# Mutating a nanobody against a LuxR family regulator

The surface covered by this nanobody combined a largely hydrophobic helical face with adjoining loops, where backbone groups were available for hydrogen bonding. It belonged to a LuxR family transcriptional regulator from Streptomycetaceae.

Target sequence: MRTDRPGLPAQSGPALSARECEVLTHLADGLTHASIARRMRLSPHTVDTYLRRIRGKTGSPNRVQLLRLAIAVSEARDKKAAATGG

Starting nanobody: QVQLQESGGGLVQAGGSLRLSCAASERTSSTYTMGWFRQGPGKEREFAAAIISYNGNTYYADSVKGRFTISRDNDKNTVYLQMNSLKPDDTAVYYCAAGAIFTISGLGLPDEYDYWGQGTQVTVSS

The two are predicted to dock like this:
Amino acid sequence: MRTDRPGLPAQSGPALSARECEVLTHLADGLTHASIARRMRLSPHTVDTYLRRIRGKTGSPNRVQLLRLAIAVSEARDKKAAATGG
Amino acid sequence: QVQLQESGGGLVQAGGSLRLSCAASERTSSTYTMGWFRQGPGKEREFAAAIISYNGNTYYADSVKGRFTISRDNDKNTVYLQMNSLKPDDTAVYYCAAGAIFTISGLGLPDEYDYWGQGTQVTVSS
């Protein structure tokens, strides 16, 4: 019997999910894991699960690499928004 | 807007070497994952190599591992593909590509790349 966790979207293919990107955006803004959980109305365990999924998908196993990833994702989203917003 | 232009292709004998260059507009090589793809006669476009923007890690297709090296010079906004020990099967049009790709599984997928060069022909004779 398969059980899905509340608050986690189904893991998609080769891309980071919208919620995974949101976690990274908050991390890039300097929020602690606890603050991310509060902001997103998630448990701290759910945020840690998102971060585990992100590390697996990106090969970014440590805190420094995760922060660099978070900044890169945030910058890519900002550039995309600027290009479409004109 | 991102623009990519490959150069350095040509005719080379088997066992030889070539270095491809991809000149990119703006700060493309430091912002985006950069990849090289190739398309041989009658084949689909296939992944060869990639370099990830934020950490500089490199990834290679098994068919080129140990013979090809991807590198970048962010000051020149240029990505390179050094191709050694070339074989006739390496004959293809080589394309430079760029995309906001952050997952390992996405590196080999052409649909994940948003920007493409026009390609440069590499022909390896026996």

At the start, the binder's CDR3 placed Phe102 against target Leu69, Ala72, Val73 and Ala76. Binder Thr103 and Ile104 hydrogen-bonded to the backbones of target Pro14 and Lys57, respectively, while Tyr54 in CDR2 lay against target Arg68 and Leu69. Numbering is sequential along each chain and follows no antibody scheme.

However plausible they look, all structures and binding effects here were computed, not measured. Each variant was made from the best design so far, called the baseline.

## 1. D111S+E112Q

Within the binder, the D111S+E112Q change increased predicted affinity for the target. In CDR3, position 111 had no stable target contact as either Asp or Ser, and Gln112 rested against target Pro14 just as Glu112 had.

The contacts therefore did not explain the gain. Removing two negative charges may have mattered, but neither mutation was tested alone. Both were carried forward into the new baseline.

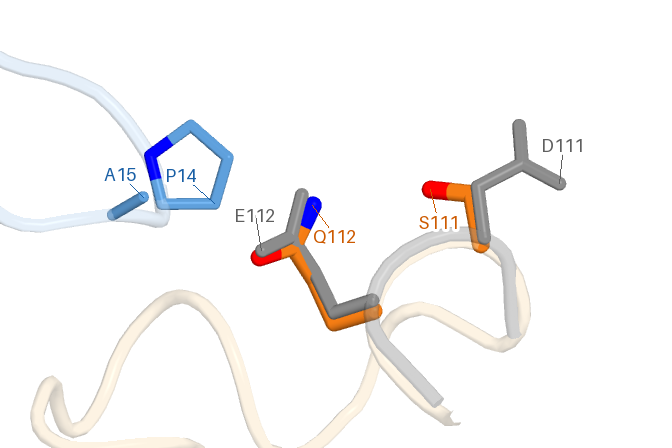
D111S+E112Q near target Pro14 and Ala15, with old side chains in gray, new ones in orange and target residues in blue. Dashes in these pictures mark polar contacts in a single prediction; the text goes by what most predictions agree on, which may be fewer bonds.

## 2. T103Y

When T103Y was introduced, predicted binding weakened. Thr103 in CDR3 had hydrogen-bonded to the backbone of target Pro14 while nestling against Pro14, Ala15, Leu16 and Lys57. Tyrosine kept only the packing with Pro14 and Ala15, probably because its hydroxyl sits too far out to replace threonine's.

Elsewhere, binder Phe47 reached target Leu8 and binder Tyr54 bonded to the backbone of target Thr58. Other contacts disappeared, including that of binder Phe102 with target Leu16, and the mutation was dropped.

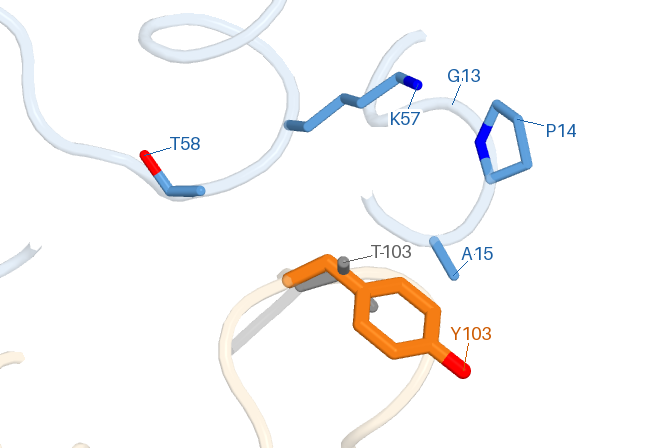
T103Y with target Gly13, Pro14, Ala15, Lys57 and Thr58, the old binder overlaid on the variant's pose.

## 3. Y54K

Bearing Y54K, the binder was predicted to bind far less strongly. In the baseline, this CDR2 tyrosine lay across target Arg68, Leu69 and Ala72. The lysine variant could not be placed reliably, so its contacts were unknown. Plausibly, a flexible, positively charged chain was a poor substitute for a broad ring beside an arginine. Tyr54 stayed.

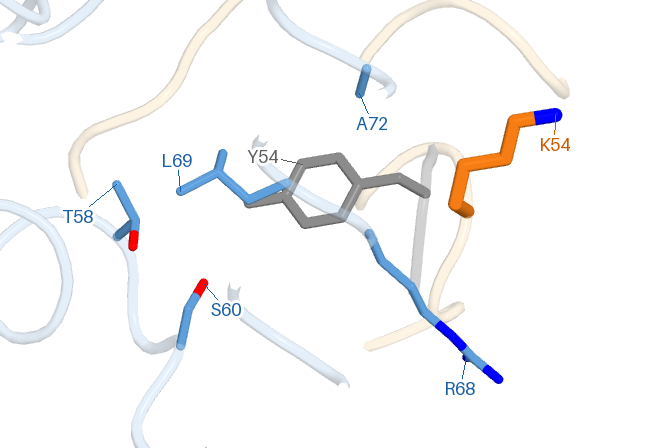
Y54K overlaid on the earlier design's pose, with target Thr58, Ser60, Arg68, Leu69 and Ala72.

## 4. T31P+G106S

A quick look at T31P+G106S suggested a binding-neutral pair in the prediction. In CDR1, Thr31 had touched target Lys79, whereas Pro31 also reached Ala72, Glu75 and Ala76. In CDR3, Gly106 had grazed target Pro14, and Ser106 grazed both Pro14 and Ala15.

Binder Ser30 gained a hydrogen bond to target Glu75, while binder Gln112 lost its contact with target Pro14. The wider CDR1 footprint came with no net benefit, although opposing effects could have cancelled. Neither mutation was kept.

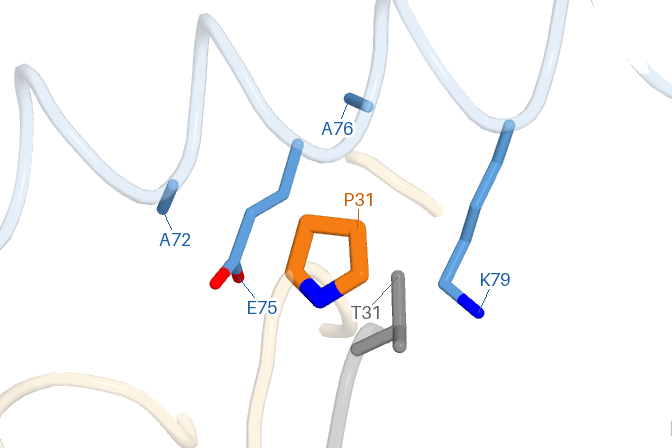
T31P beside target Ala72, Glu75, Ala76 and Lys79.

## 5. T103F

Relative to the baseline, T103F probably bound worse, according to the prediction. Like tyrosine, phenylalanine retained packing with target Pro14 and Ala15 but gave up Leu16, Lys57 and the hydrogen bond to Pro14.

The binder shifted, forming hydrogen bonds from its Thr31 to target Glu75 and from its Tyr54 to the backbone of target Thr58. Meanwhile, its Leu109 and Gln112 came away from target Pro14. Both aromatic replacements suggested a site suited to a small hydrogen-bond donor, and Thr103 remained.

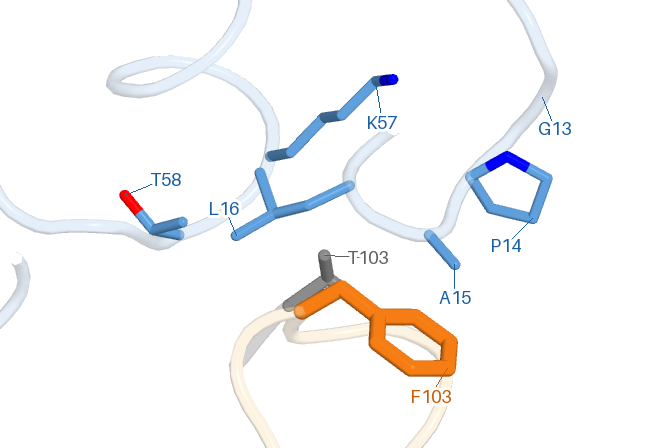
T103F among target Gly13, Pro14, Ala15, Leu16, Lys57 and Thr58.

## 6. T31Y

The T31Y change in CDR1 raised the binder's computed affinity. Thr31 had leaned on target Lys79, yet Tyr31 made no persistent target contact. The new interaction appeared in CDR2, where binder Asn57 hydrogen-bonded to the backbone of target Gly59.

Any benefit from the tyrosine was thus probably indirect, perhaps through the way the loops settled. T31Y joined D111S+E112Q in the baseline.

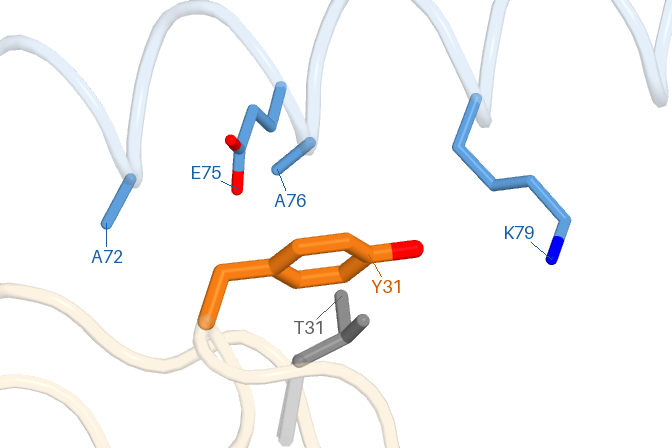
T31Y with target Ala72, Glu75, Ala76 and Lys79.

## 7. N55T+F102A

With N55T+F102A introduced, modelled binding weakened sharply. In CDR2, Asn55 had only brushed target Gln65 and Arg68, and Thr55 settled against Gln65. In CDR3, Phe102 had spanned target Leu16, Leu69, Ala72, Val73 and Ala76, but alanine reached only Leu16. Binder Tyr54 also lost target Ala72.

Uncovering that hydrophobic patch seemed the likelier cause, though this variant could not separate the two mutations. Both were discarded.

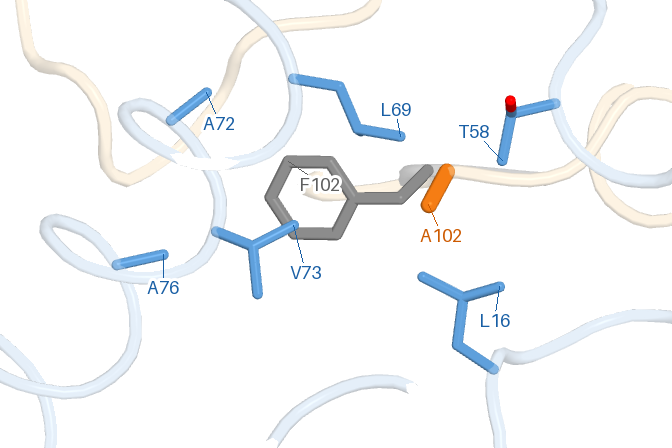
F102A facing target Leu16, Thr58, Leu69, Ala72, Val73 and Ala76.

## 8. Y31N

Carrying Y31N, the binder was expected to hold the target less strongly. Asn31 made glancing contact with target Glu75 and Lys79, where tyrosine had made nothing lasting, but the bond from binder Asn57 to the backbone of target Gly59 disappeared. That fitted an indirect role for Tyr31, which was retained.

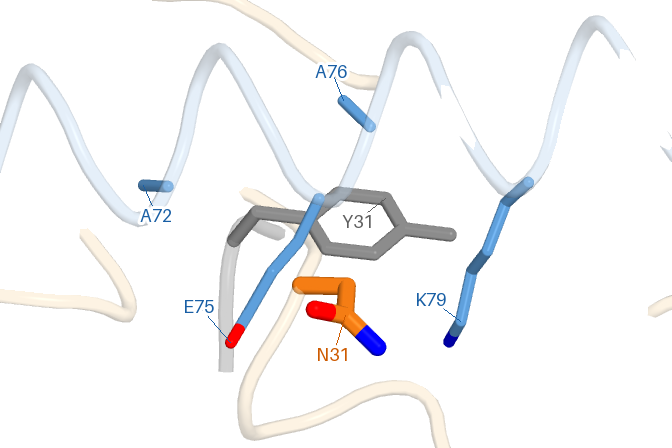
Y31N near target Ala72, Glu75, Ala76 and Lys79.

## 9. Y31S

The short answer on Y31S was that it seemed to hurt predicted binding. Unlike tyrosine, Ser31 skimmed target Ala72, Glu75, Ala76 and Lys79, and no loss showed up elsewhere.

The binder's Asn57 hydrogen bond therefore could not be the whole explanation for this position. Tyrosine outperformed threonine, asparagine and serine for reasons the contacts left open, and it stayed in the baseline.

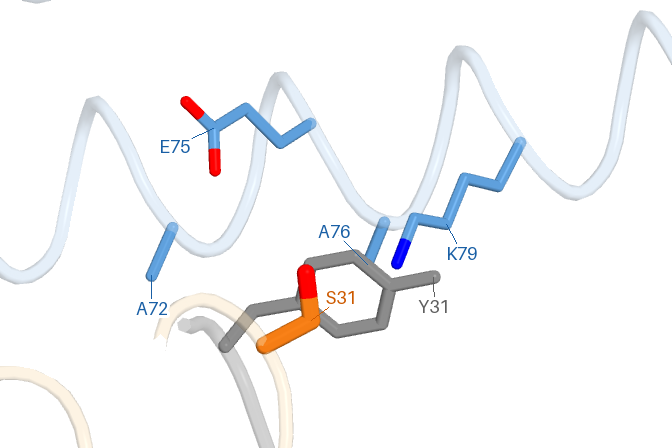
Y31S alongside target Ala72, Glu75, Ala76 and Lys79.

## 10. G106E

Compared with the baseline, G106E was predicted to bind far worse. Binder Gly106 had sat at the edge of target Pro14, whereas Glu106 formed a salt bridge with target Lys80 in a different binding pose.

A long, charged side chain may not have fitted the original arrangement of CDR3. An attractive new contact says little when the whole binder has moved, and this variant was set aside.

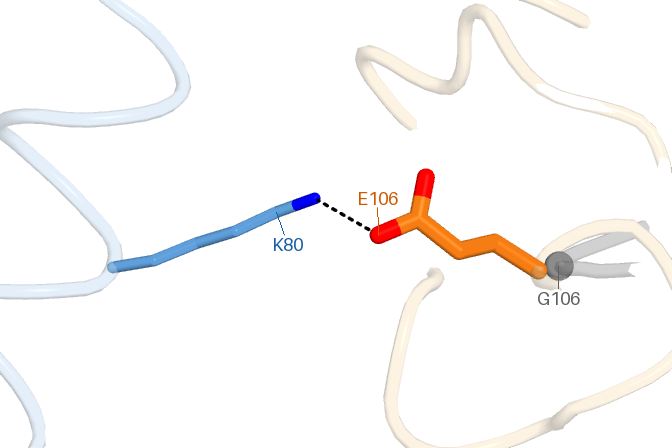
G106E and target Lys80, with the old binder superimposed on the variant's pose.

## 11. S105N

Within CDR3, the S105N change greatly decreased predicted affinity. Ser105 had lightly touched target Gly13 and Pro14, while Asn105 found no stable partner. The pose shifted, separating binder Phe102 from target Leu16 and breaking the bond between binder Asn57 and target Gly59.

Serine may have mattered for its small size or for supporting the loop's shape, despite its minor direct contact. It was kept.

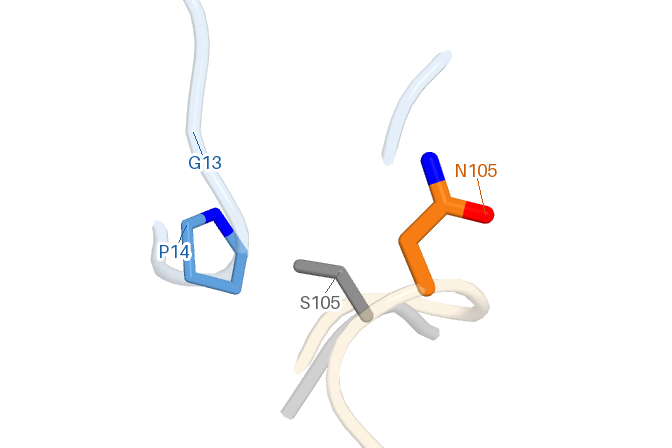
S105N next to target Gly13 and Pro14.

## 12. T33A+I52L

When T33A+I52L went into the binder, computed binding stayed about the same. Neither position 33 in CDR1 nor position 52 in CDR2 engaged the target consistently, before or after mutation. The neutral result was in keeping with that, and the baseline did not change.

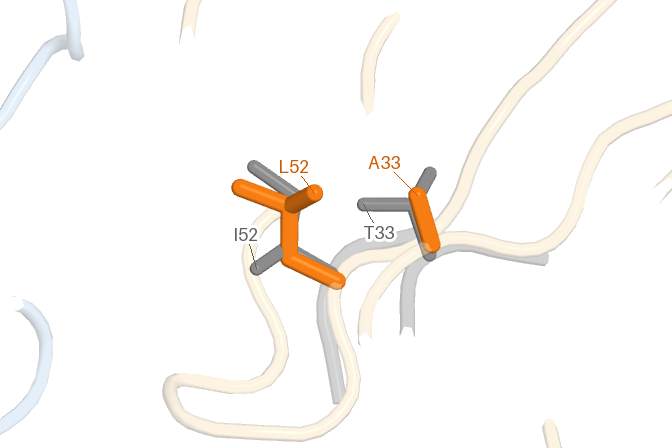
T33A+I52L on the binder, with no target residue close enough to be drawn.

## 13. F102I

With the F102I substitution, the binder was modelled as binding much less strongly. Phe102 had bridged target Leu16 and the helical patch of Leu69, Ala72, Val73 and Ala76, but the isoleucine variant yielded no trustworthy pose.

Hydrophobicity alone was apparently insufficient. Isoleucine is shorter and branches next to the backbone, so it may have been unable to mimic the flat ring. The mutation was rejected.

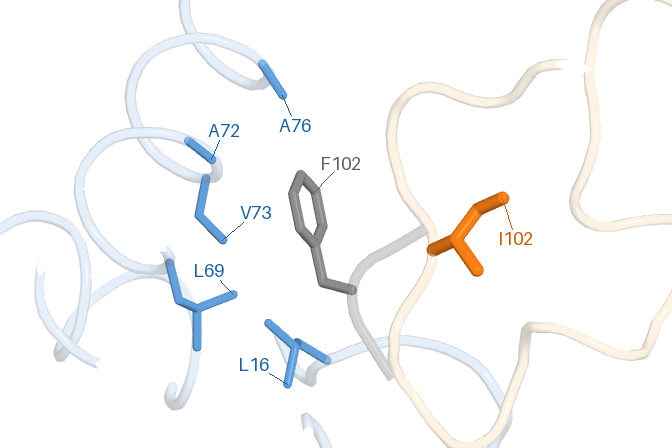
F102I placed on the earlier design's pose, with target Leu16, Leu69, Ala72, Val73 and Ala76.

## 14. G106R+L109Y

On a quick pass, G106R+L109Y appeared to hurt modelled binding. Binder Arg106 replaced glycine's faint touch on target Pro14 with a hydrogen bond to the backbone of target Gly13 and packing against Ala15. Further along CDR3, Tyr109 lay against target Gln11 and Ser12, whereas Leu109 had covered Pro14.

As the pose shifted, binder Thr103 lost both its hydrogen bond and its packing with target Pro14, and binder Phe102 lost target Leu16. The pair seemed to trade central contacts for peripheral ones and was not carried forward.

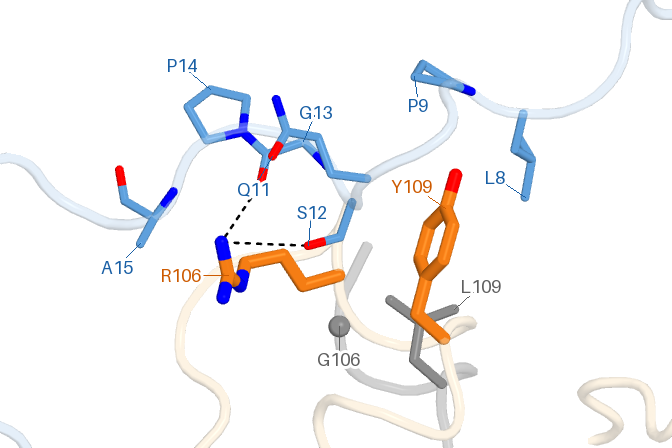
G106R+L109Y along target Leu8, Pro9 and Gln11 through Ala15.

## 15. F102L

Against the baseline, F102L probably bound worse, going by the computation. Leucine held on to target Leu16 and Val73 but no longer covered Leu69, Ala72 or Ala76. In CDR1, Ser29 picked up target Glu75 and Ala76, and Tyr32 reached target Leu69. However, binder Asn57 and Gln112 lost their contacts with target Gly59 and Pro14, respectively.

The penalty was milder than with isoleucine, perhaps because leucine branches at the same carbon as phenylalanine. Phe102 still kept its place.

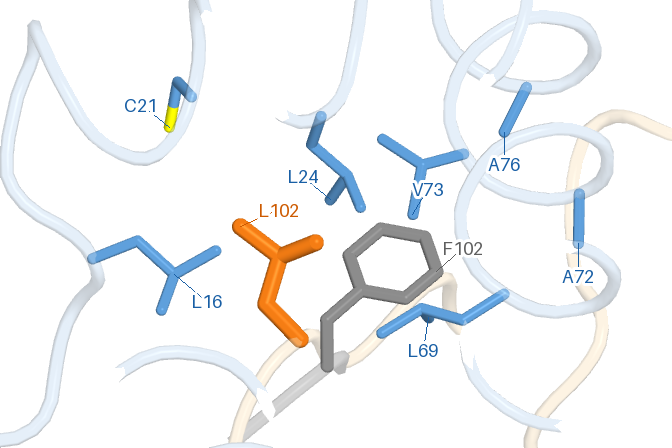
F102L among target Leu16, Cys21, Leu24, Leu69, Ala72, Val73 and Ala76.

## 16. T103I

The binder's T103I change cut its predicted affinity severely. No dependable pose emerged to compare with threonine's fit against target Pro14, Ala15, Leu16 and Lys57.

Isoleucine preserves threonine's branching but has an ethyl group in place of the hydroxyl. Together with the aromatic variants, this pointed to a need for the short-reach hydrogen bond to the target backbone, although every replacement also added bulk. Thr103 was retained.

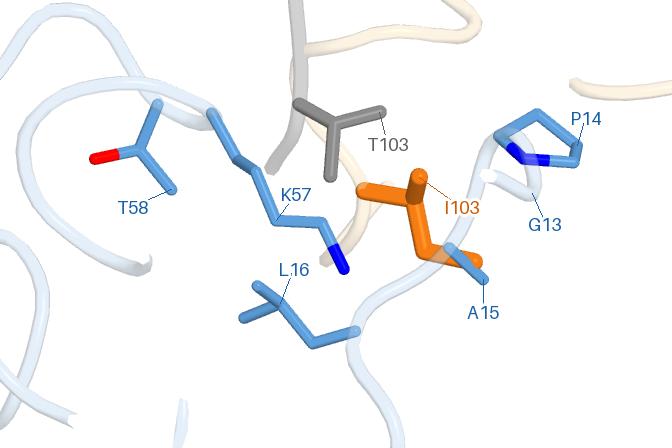
T103I superimposed on the earlier design's pose, with target Gly13 through Leu16, Lys57 and Thr58.

## 17. Y54T

Bearing Y54T, the binder bound far less strongly in the prediction. Threonine still met target Arg68 and Leu69 but fell short of Ala72. Binder Asn55 gained a hydrogen bond to the backbone of target Gly59, while binder Phe102 and Ile104 lost their packing with target Leu16 and Gly59, respectively.

Taken with the lysine result, this suggested that the tyrosine ring both covered the helix and helped seat the neighbouring CDR3. The baseline stood.

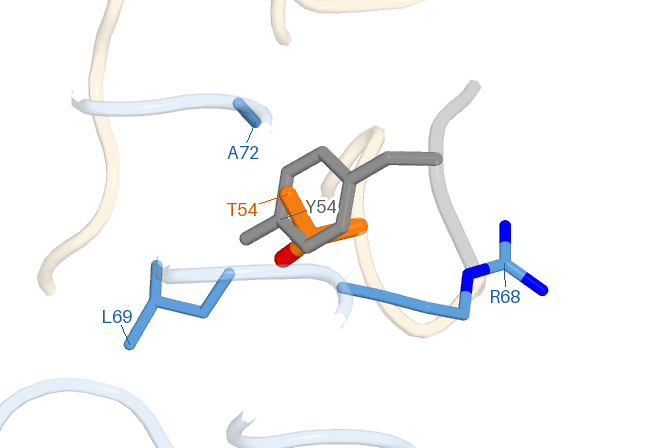
Y54T beside target Arg68, Leu69 and Ala72.

## 18. G106F

In brief, G106F seemed to hurt predicted binding badly. Phenylalanine pressed against target Pro14 and Ala15, where glycine had scarcely reached Pro14. The binder shifted, losing the hydrogen bond from its Thr103 to target Pro14, along with the packing of its Leu109 against that proline and its Phe102 against target Leu16.

As with the glutamate and arginine variants, a large residue here appeared to displace the binder. G106F was dropped.

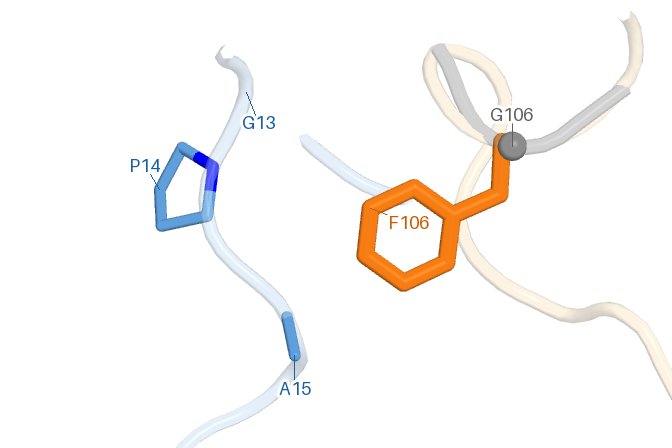
G106F with target Gly13, Pro14 and Ala15, the old binder laid over the variant's pose.

## The best design and what this target wants

The best design was variant 6, carrying T31Y+D111S+E112Q. It was predicted to bind far better than the starting nanobody, with a confidently modelled interface.

Final sequence: QVQLQESGGGLVQAGGSLRLSCAASERTSSYYTMGWFRQGPGKEREFAAAIISYNGNTYYADSVKGRFTISRDNDKNTVYLQMNSLKPDDTAVYYCAAGAIFTISGLGLPSQYDYWGQGTQVTVSS

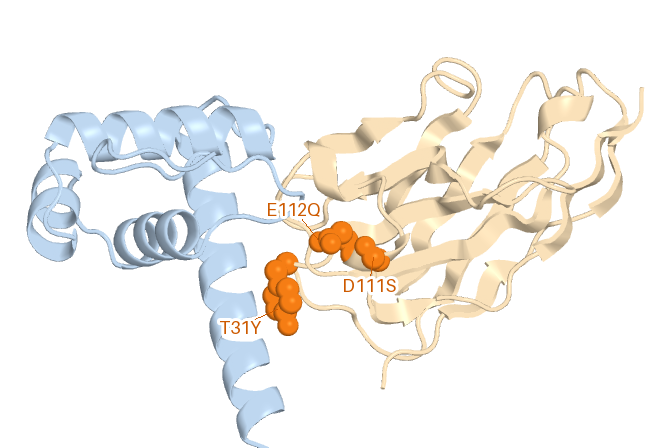
The whole final complex, with the target in pale blue, the binder in pale orange and the side chains of T31Y+D111S+E112Q as orange spheres.

The predictions favored aromatic rings over the target's helical face: binder Phe102 across target Leu16, Leu69, Ala72, Val73 and Ala76, and binder Tyr54 across target Arg68, Leu69 and Ala72. At the target's Pro14 loop, they favored the small, hydroxyl-bearing Thr103 of CDR3, with binder Leu109 and Gln112 also resting on the proline.

Other hydrogen bonds completed the modelled interface, although the residues making them were never mutated. Binder Ile104 paired backbone to backbone with target Lys57, and binder Asn57 bonded to target Gln65 and the Gly59 backbone.

Around that core, the predictions favored tyrosine at binder position 31, the uncharged Ser111 and Gln112 pair, and small residues at 105 and 106. They argued against replacing either ring with a non-aromatic side chain, putting a larger hydrophobic residue at 103, or adding bulk beside the target's Pro14 loop. New contacts at the rim did not make up for disturbing the center.